# Side-chain substitutions in a minibinder for a stress-response A/B barrel protein

The target was a stress-response A/B barrel domain-containing protein from the plant order Caryophyllales, possibly a single domain of it. Its binding site combined a helical stretch with neighbouring strands and loops, presenting hydrophobic side chains among several charged ones.

Target sequence: MSTTTIEHIVLFNIKPTATTTQLSTMLTSLNSLTTLPMVLHLSAGKLHKNRSSSFSFTHILHSRYRTKQHLADYSSHPDHLSAVRTTVLPICDDLIAVDWVAENLDGPIGVNPGSAIRVQLIKLKQDVEEEKKGEVIQVISGLKGSFSGIEQLTVGENFSPERAKGFQICSIGVFGGIHELDSLELNSEIGNKKDKVRDSIDSLVIVDYVVPLSPSNRSG

Starting binder, 64 residues: MTDKELREEIVREYHAETGYDKRFLRYELSLPFSRAAEHGITKREAARRYVKAMKKALKEEKAR

A model of the two together, with the target as the first chain:
């Protein structure tokens, strides 16, 4: 039996005028959602680095579910609705939200404190054929074999286009820590594989996040 | 009517019906809008189901 995991990512551009209290309240409220029974993993916090010049994302939420229905149950849960309405939207200037299916997730569903994740969102050029989307996904899926520092990799087509700003292909790489993630830039095989699909890409979002070492109620 | 215009019409209608902030409605309805075709239903029907669940959830939160 294959193990299917639903990846959920939200990238937030939080207002620079948000107070420390507003940020703390937002992060506490978002991270408390990990207690909901359908949530297999959830971490929200400040980005370690935003490597994309086109967007001013400052914060992230990453969470995981068994099924698309469980993601829907999470979305309509009163605690989630309350967190979004009362703690997030008042201080959020903009956001992207994406969801994709990770087939046969290799490794634990939970991402350990201290682990680093790299999120990549890819928008293909408008004139690119549909078959190219599959090729890009296959190239990214093969990157785990090219760099042992990648402990886990998920990639897929976004199934929630309405909040995605046109981004179509999504991936998460999980690393033991930020140093392992930073070493990725030195790997020439990774660079060579990315070169195979570079001409098809219109826009790319890359952000890095380190899962806090303590319960995340205090991240800001 | 474009898809964007339809989504905005639905948001306006539910804002008028519920009093919920339009930004909140746009955010929350984007998921059911995205999945309507997968479920074989219209965006209006997807929104109707979601708003029904949202009203129930927020009423129960208030009652606590």
């Amino acid at each position: 039996m294959s193990t299917t995991t639903i990846e959920h990512i939200v990238l937030f551009n939080i207002k620079p005028t948000a107070t420390t209290t507003q940020l703390s309240t937002m992060l506490t409220s978002l991270n408390s959602l990990t207690t909901l029974p359908m949530v297999l993993h959830l971490s929200a916090g400040k980005l370690h680095k935003n490597r994309s010049s086109s967007f001013s994302f400052t914060h992230i939420l990453h969470s995981r579910y068994r099924t698309k229905q469980h993601l829907a149950d999470y979305s309509s849960h009163p605690d989630h609705l309350s967190a979004v309405r009362t703690t997030v939207l008042p201080i959020c200037d903009d956001l992207i939200a994406v969801d994709w299916v990770a087939e046969n997730l290799d490794g634990p569903i939970g991402v350990n404190p201290g682990s680093a994740i790299r999120v990549q969102l890819i928008k293909l050029k408008q004139d690119v054929e549909e078959e190219k989307k599959g090729e890009v996904i296959q190239v990214i899926s093969g990157l785990k074999g090219s760099f042992s520092g990648i402990e886990q990799l998920t990639v897929g087509e976004n199934f929630s286009p309405e909040r995605a700003k046109g981004f179509q292909i999504c991936s998460i790489g999980v690393f033991g820590g930020i140093h392992e993630l930073d070493s990725l830039e030195l790997n020439s095989e990774i660079g060579n594989k990315k070169d195979k699909v570079r001409d098809s890409i219109d826009s790319l979002v890359i952000v890095d996040y380190v899962v806090p070492l303590s319960p995340s109620n205090r991240s800001g | 009517m474009t898809d964007k215009e339809l989504r905005e019409e639905i948001v306006r209608e539910y804002h008028a019906e519920t009093g919920y902030d339009k930004r909140f409605l746009r955010y929350e309805l984007s998921l059911p809008f995205s999945r309507a075709a997968e479920h074989g239903i219209t965006k209006r029907e997807a929104a109707r189901r979601y708003v029904k669940a949202m009203k129930k959830a927020l009423k129960e939160e208030k009652a606590r």

The binder's second and third helices covered target Pro78, Leu81, Val84, Leu89 and Leu95, while salt bridges reached target Lys68, Asp79 and Glu162. All structures and binding effects described here came from computation, not measurement.

## Ser30Thr and Arg64Leu

The prediction for Ser30Thr with Arg64Leu was impaired binding relative to the starting design, which remained the current lead. Binder Ser30 had hydrogen-bonded to target Arg163, and the terminal Arg64 had formed a salt bridge with target Asp79. The mutant could not be placed reliably. Leucine cannot keep that charge pair, a plausible cost, although threonine's branch may also have fitted poorly.

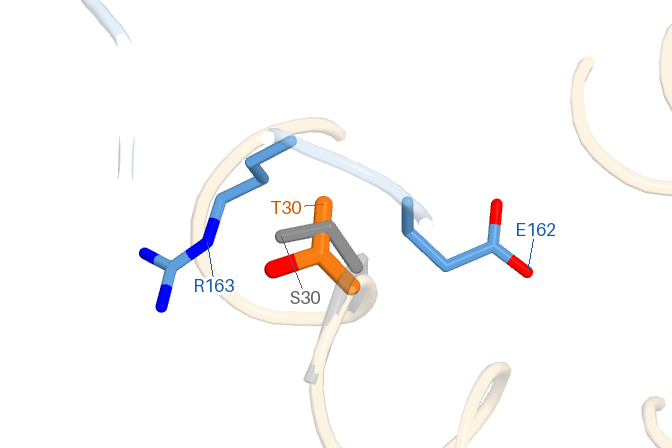
Ser30Thr, with the old side chain in gray, the new one in orange, and target Glu162 and Arg163 in blue. In every panel, a dashed line is a polar contact in that particular model; the discussion ignores those that don't recur across predictions.

## Arg23Gln and Glu28Lys

With Arg23Gln and Glu28Lys in place, the target was predicted to be engaged far worse than by the current lead. In binder helix 2, Arg23 had hydrogen-bonded to the backbone of target Leu89 and Cys92, and Glu28 had rested against target Leu81. No dependable complex emerged. The shorter glutamine may have failed to reach that backbone, but its effect was not separated from the charge reversal.

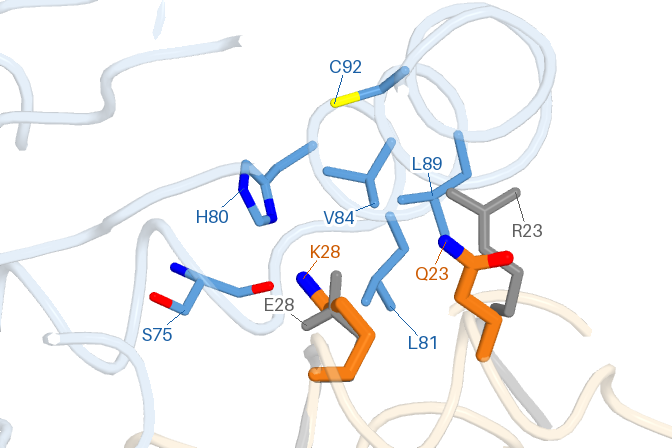
Arg23Gln and Glu28Lys laid onto the earlier design's pose, with target Ser75, His80, Leu81, Val84, Leu89 and Cys92.

## Phe33Leu and Lys62Asp

Versus the current lead, the mutant carrying Phe33Leu and Lys62Asp was computed to be much the stronger binder, and both substitutions were carried forward. In helix 2, Leu33 lay against target Glu162 as phenylalanine had. In helix 3, Lys62 had made no steady contact, whereas Asp62 grazed target Arg85, where a negative charge should be more welcome.

Elsewhere, binder Leu31 gained contact with target Leu71, and binder Arg7 traded packing against target Glu162 for a hydrogen bond to its backbone. However, binder Ser34 lost its packing there, binder Glu61 lost a hydrogen bond to target Ser82, and binder Arg35 approached the like-charged target Lys68. These mixed changes did not readily explain so large a gain.

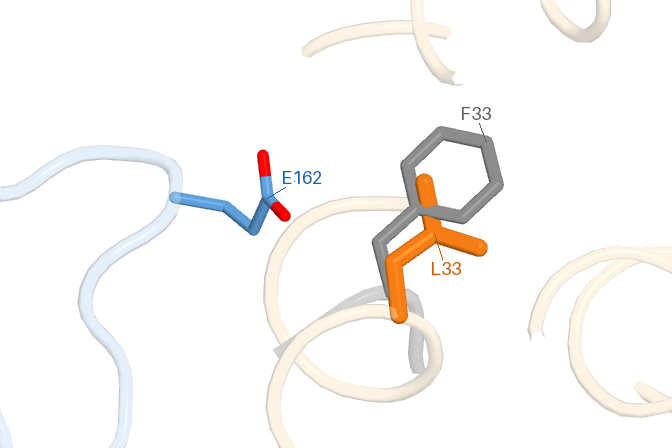
Phe33Leu beside target Glu162.

## Arg35Lys and Leu58Tyr

Arg35Lys and Leu58Tyr on the binder took predicted binding far below that of the current lead. Arg35 had lain against target Lys68 and Phe159, and Leu58, in helix 3, against target Leu81 and Arg85. The new arrangement was uncertain. Lysine kept the charge but lacked arginine's flat guanidinium surface, while tyrosine may have been too bulky for leucine's place.

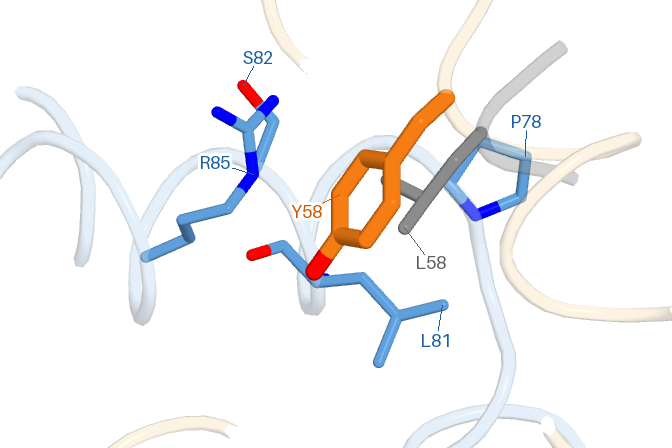
Leu58Tyr with target Pro78, Leu81, Ser82 and Arg85.

## Arg23Leu and Arg64His

Given Arg23Leu and Arg64His, the mutant was expected to fall far short of the current lead. It had no trustworthy docked structure, but chemistry suggested losses at both positions. A leucine side chain cannot donate Arg23's hydrogen bonds to target Leu89 and Cys92, and a shorter, mostly neutral histidine is a poor replacement in the salt bridge to target Asp79.

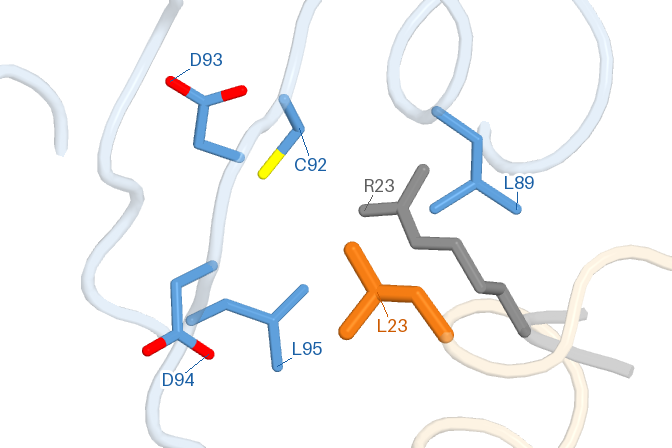
Arg23Leu with target Leu89, Cys92, Asp93, Asp94 and Leu95.

## Arg7Met and Glu61Met

Within the binder, Arg7Met and Glu61Met left predicted affinity about the same, and neither was kept. In helix 1, Met7 packed against target Glu162 without arginine's salt bridge or hydrogen bond, and binder Leu33 lost contact with that glutamate. In helix 3, Glu61 had touched target Ser82 close to the like-charged Asp79; Met61 lay against both and target Pro78. Relief of repulsion may have offset the losses around Glu162.

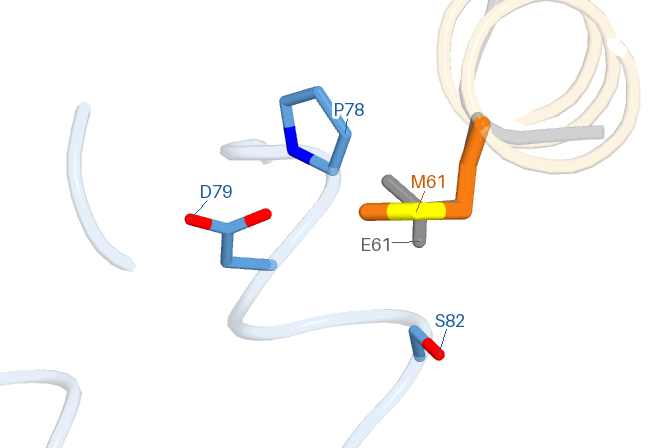
Glu61Met with target Pro78, Asp79 and Ser82.

## Ala53Ile and Glu61Ala

For Ala53Ile with Glu61Ala, the computed result was greatly improved binding, and this mutant became the current lead. Ala53 in helix 3 had lacked a steady partner, and Ile53 only brushed target Ser76. Ala61 settled against target Pro78 and removed the negative charge near target Asp79, this time with binder Arg7 intact. That relief was a reasonable explanation, though isoleucine may have contributed.

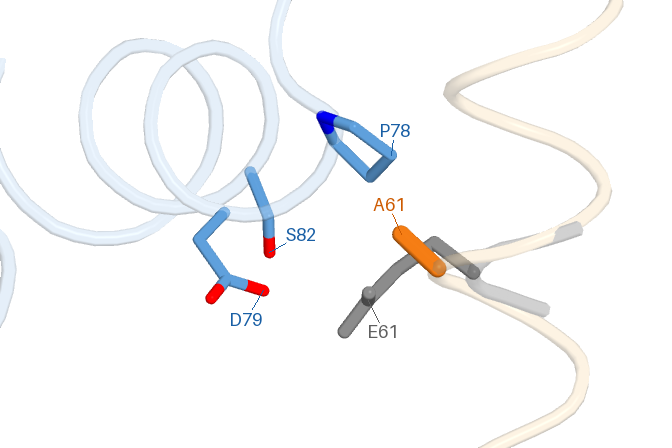
Glu61Ala with target Pro78, Asp79 and Ser82.

## Leu31Asp and Ala57Leu

With Leu31Asp and Ala57Leu, modelled engagement of the target was far poorer than for the current lead. Binder Leu31 had contacted target Leu71, and binder Ala57 had sat against target Pro78. No convincing binding mode was found. Aspartate would put a charge against a hydrophobic partner, and leucine might need more room than the proline ring allowed.

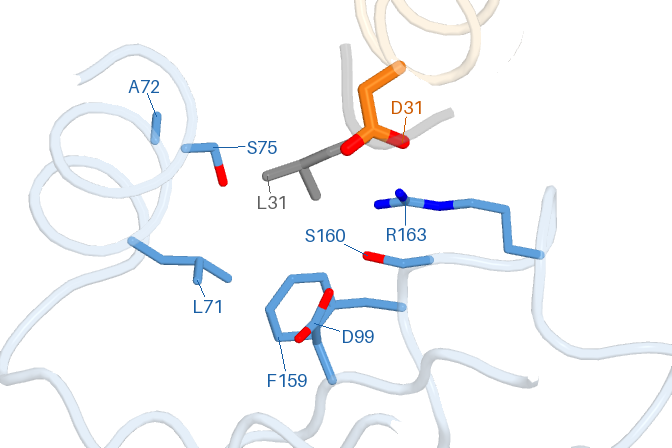
Leu31Asp with target Leu71, Ala72, Ser75, Asp99, Phe159, Ser160 and Arg163.

## Ala57Phe and Arg64Phe

Against the current lead, the Ala57Phe and Arg64Phe mutant was predicted to be much the weaker binder. Its position on the target was unresolved. A ring at binder position 57 could have crowded target Pro78, where a methyl group had fitted, and phenylalanine at the terminus offered no charge to pair with target Asp79.

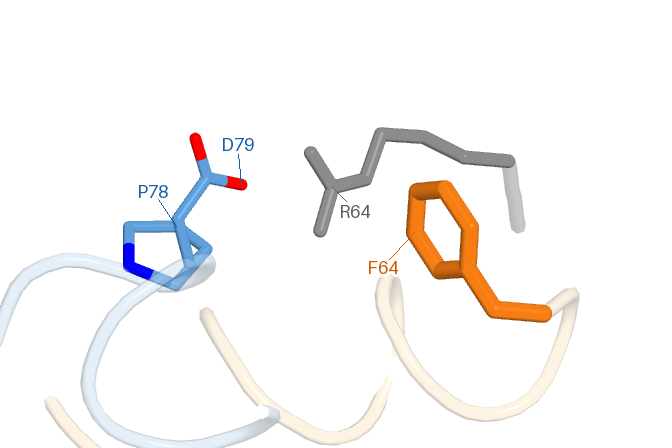
Arg64Phe laid onto the earlier design's pose, with target Pro78 and Asp79.

## Arg23Tyr and Tyr27Gln

Arg23Tyr and Tyr27Gln sent computed binding sharply down from the current lead. Tyr23 leaned on target Leu89 but lost arginine's hydrogen bonds to the loop backbone. Tyr27, a turn along helix 2, had packed against target Val84, Leu95 and Arg163 and hydrogen-bonded to that arginine. Gln27 kept a hydrogen bond and touched target Leu89 and Leu95, but no longer packed against Val84 or Arg163. Binder Ser30 also lost contact with target Glu162. Both the polar anchor and the aromatic surface probably mattered.

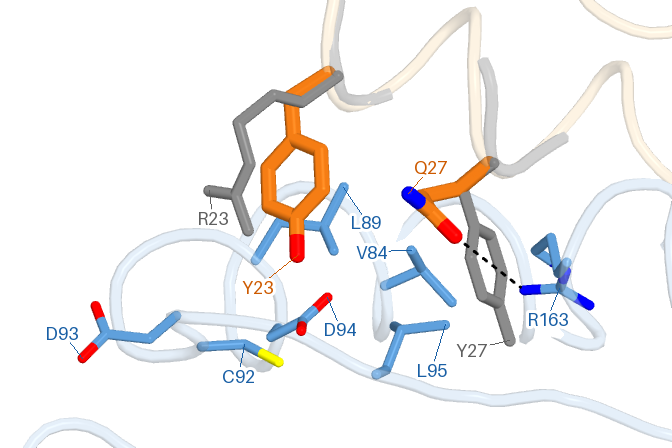
Arg23Tyr and Tyr27Gln with target Val84, Leu89, Cys92, Leu95 and Arg163.

## Ile53Trp and Ala61Ser

With Ile53Trp and Ala61Ser, the mutant was expected to trail the current lead by a wide margin. Trp53 packed against target Ser76 and hydrogen-bonded to its backbone, where isoleucine had hardly reached, and binder Leu31 gained contact with target Ala72. However, Ser61 only skimmed target Pro78 and Ser82, and binder Ser34 lost its hold on target Pro161 and the Glu162 backbone. The large indole may have shifted the binder, buying local contacts at the expense of distant ones.

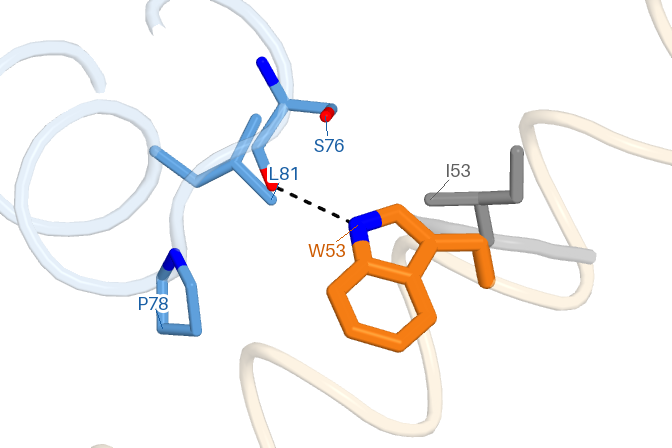
Ile53Trp with target Ser76, Pro78 and Leu81.

## Phe24Gly and Glu28Gln

Together, Phe24Gly and Glu28Gln greatly decreased predicted affinity relative to the current lead. Binder Phe24 had nestled among target Leu81, Val84, Arg85 and Leu89, with binder Glu28 also against Leu81. The mutant gave no reliable pose. Glycine removed the ring from this largely hydrophobic patch and may have loosened helix 2, although glutamine's share was unknown.

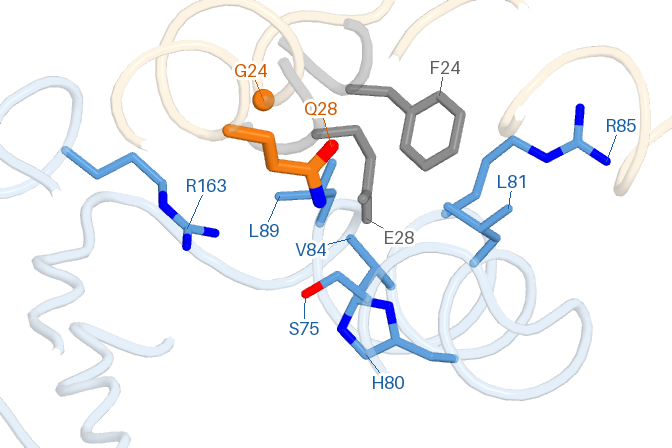
Phe24Gly and Glu28Gln laid onto the earlier design's pose, with target Leu81, Val84, Arg85 and Leu89.

## Tyr27Trp and Glu28Lys

The prediction for Tyr27Trp with Glu28Lys was essentially unaltered binding, so the current lead stayed. Trp27 gave up tyrosine's interactions with target Arg163 but spread across target Val84, Val88, Leu89, Cys92 and Leu95. Lys28 kept contact with target Leu81 and added hydrogen bonds to target Ser75 and His80. Binder Asp21 and Arg23 gained packing against target Leu89, while binder Phe24 left Leu81. Gains and losses apparently balanced, which cast suspicion on Arg23Gln in the earlier mutant containing Glu28Lys.

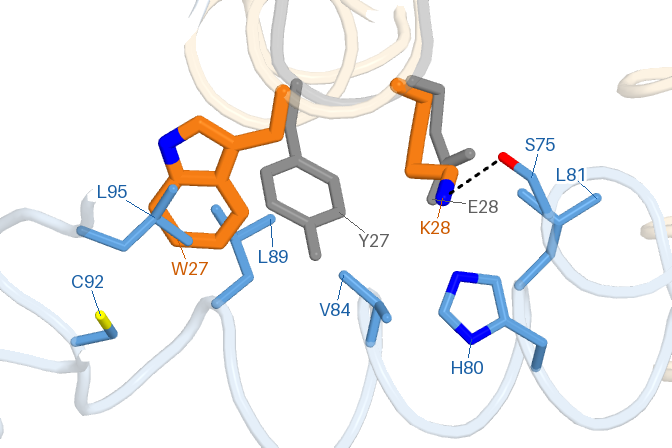
Tyr27Trp and Glu28Lys with target Ser75, His80, Leu81, Val84, Leu89, Cys92 and Leu95.

## Tyr20Arg and Arg64Pro

With Tyr20Arg and Arg64Pro in place, the target was predicted to be held far less well than by the current lead. Tyr20, in a binder loop, had made only glancing contact with target Arg85. The new complex was too uncertain to interpret, but arginine could have introduced repulsion there, and proline could not preserve the salt bridge to target Asp79.

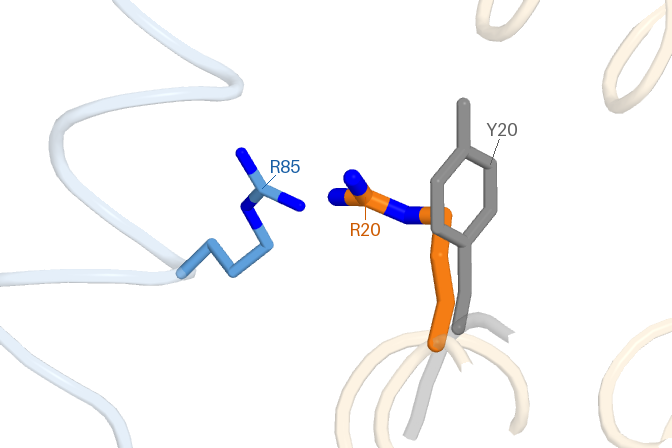
Tyr20Arg laid onto the earlier design's pose, with target Arg85.

## Ser34Lys and Ala57Phe

Compared with the current lead, the Ser34Lys and Ala57Phe mutant was modelled as a far weaker binder. Binder Ser34 had fitted against target Ser160 and Pro161 and hydrogen-bonded to the Glu162 backbone, while binder Ala57 met target Pro78. No clear placement emerged. Both substitutions enlarged small, closely fitted side chains, so crowding was a likely cause.

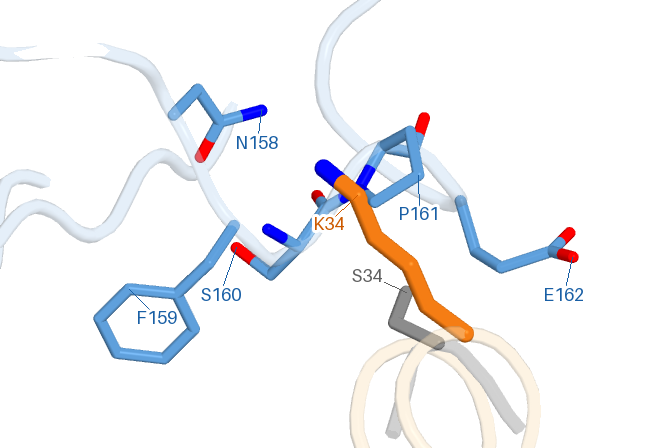
Ser34Lys laid onto the earlier design's pose, with target Asn158, Phe159, Ser160, Pro161 and Glu162.

## Ser30Gly and Tyr50Phe

Ser30Gly and Tyr50Phe raised predicted binding above that of the current lead, and both were carried forward. Gly30 surrendered serine's hydrogen bond to target Arg163 and only lightly touched that residue and Glu162. In helix 3, Phe50 lost tyrosine's hydrogen bond to the target Ser75 backbone but packed against both Ser75 and Ser76. Neither hydroxyl appeared essential, perhaps because its hydrogen bond scarcely repaid the cost of shedding water, but the contacts did not settle the reason.

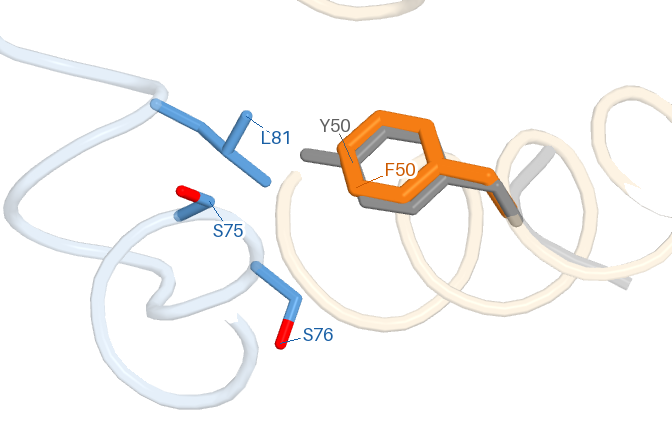
Tyr50Phe with target Ser75, Ser76 and Leu81.

## Glu38Asp and Leu58Tyr

Given Glu38Asp and Leu58Tyr, the mutant was expected to bind far more weakly than the current lead. Asp38 in helix 2, shorter by a methylene, lost the salt bridge to target Lys68. Tyr58 kept leucine's contact with target Arg85 but not with Leu81, and binder Arg64 parted from target Asp79. New packing by binder Arg23, Phe50 and Ile53 apparently did not compensate.

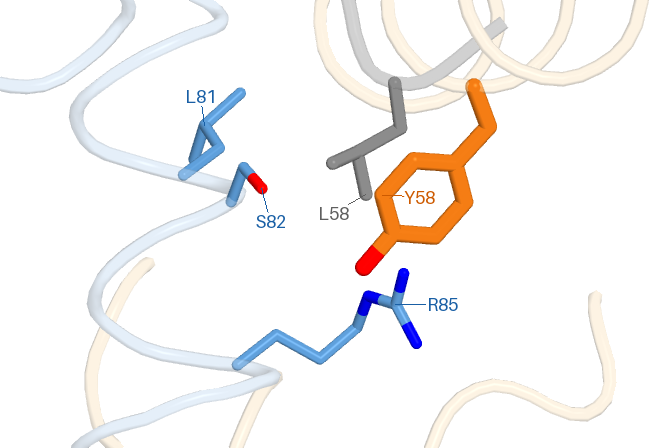
Leu58Tyr with target Leu81, Ser82 and Arg85.

## The final design and what the target wants

The best design was the Ser30Gly and Tyr50Phe mutant, which also carried Phe33Leu, Ala53Ile, Glu61Ala and Lys62Asp. It was predicted to bind far better than the start, with a confidently modelled interface.

Final sequence: MTDKELREEIVREYHAETGYDKRFLRYELGLPLSRAAEHGITKREAARRFVKIMKKALKEADAR

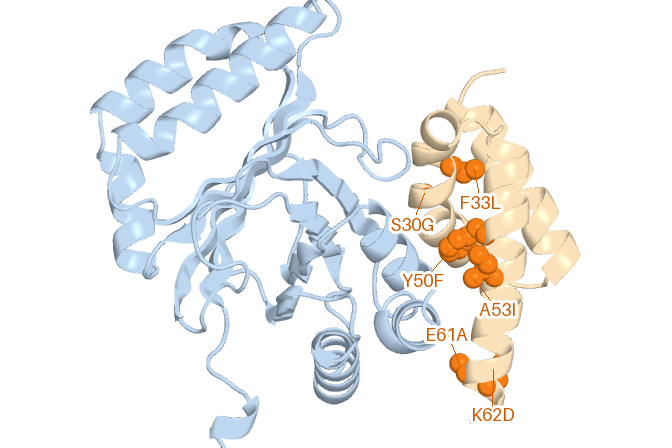
The whole final complex, with the target in pale blue, the binder in pale orange and side chains that differ from the start as orange spheres.

The predictions favored a hydrophobic centre: aromatic rings at binder positions 24 and 27 over target Val84, Leu89 and Leu95, binder Leu31 against target Leu71, and binder Met54 and Leu58 against target Leu81. Phenylalanine suited binder position 50, beside target Ser75 and Ser76. Close approaches favored small side chains, with alanine at binder positions 57 and 61 against target Pro78 and serine at 34 against target Pro161.

Around that centre, they favored long charged side chains: binder Arg23 reaching the backbone of target Leu89 and Cys92, binder Arg7 and Lys43 pairing with target Glu162, binder Glu38 with target Lys68, and binder Arg64 with target Asp79.

On the binder, they disfavored added bulk at positions 34, 57 and 58, tryptophan at 53, acids at 31 and 61, loss of the rings at 24 and 27, and replacement of Arg23 or Arg64. Because substitutions always came in pairs, each preference remained an inference, firmest where it recurred with different partners.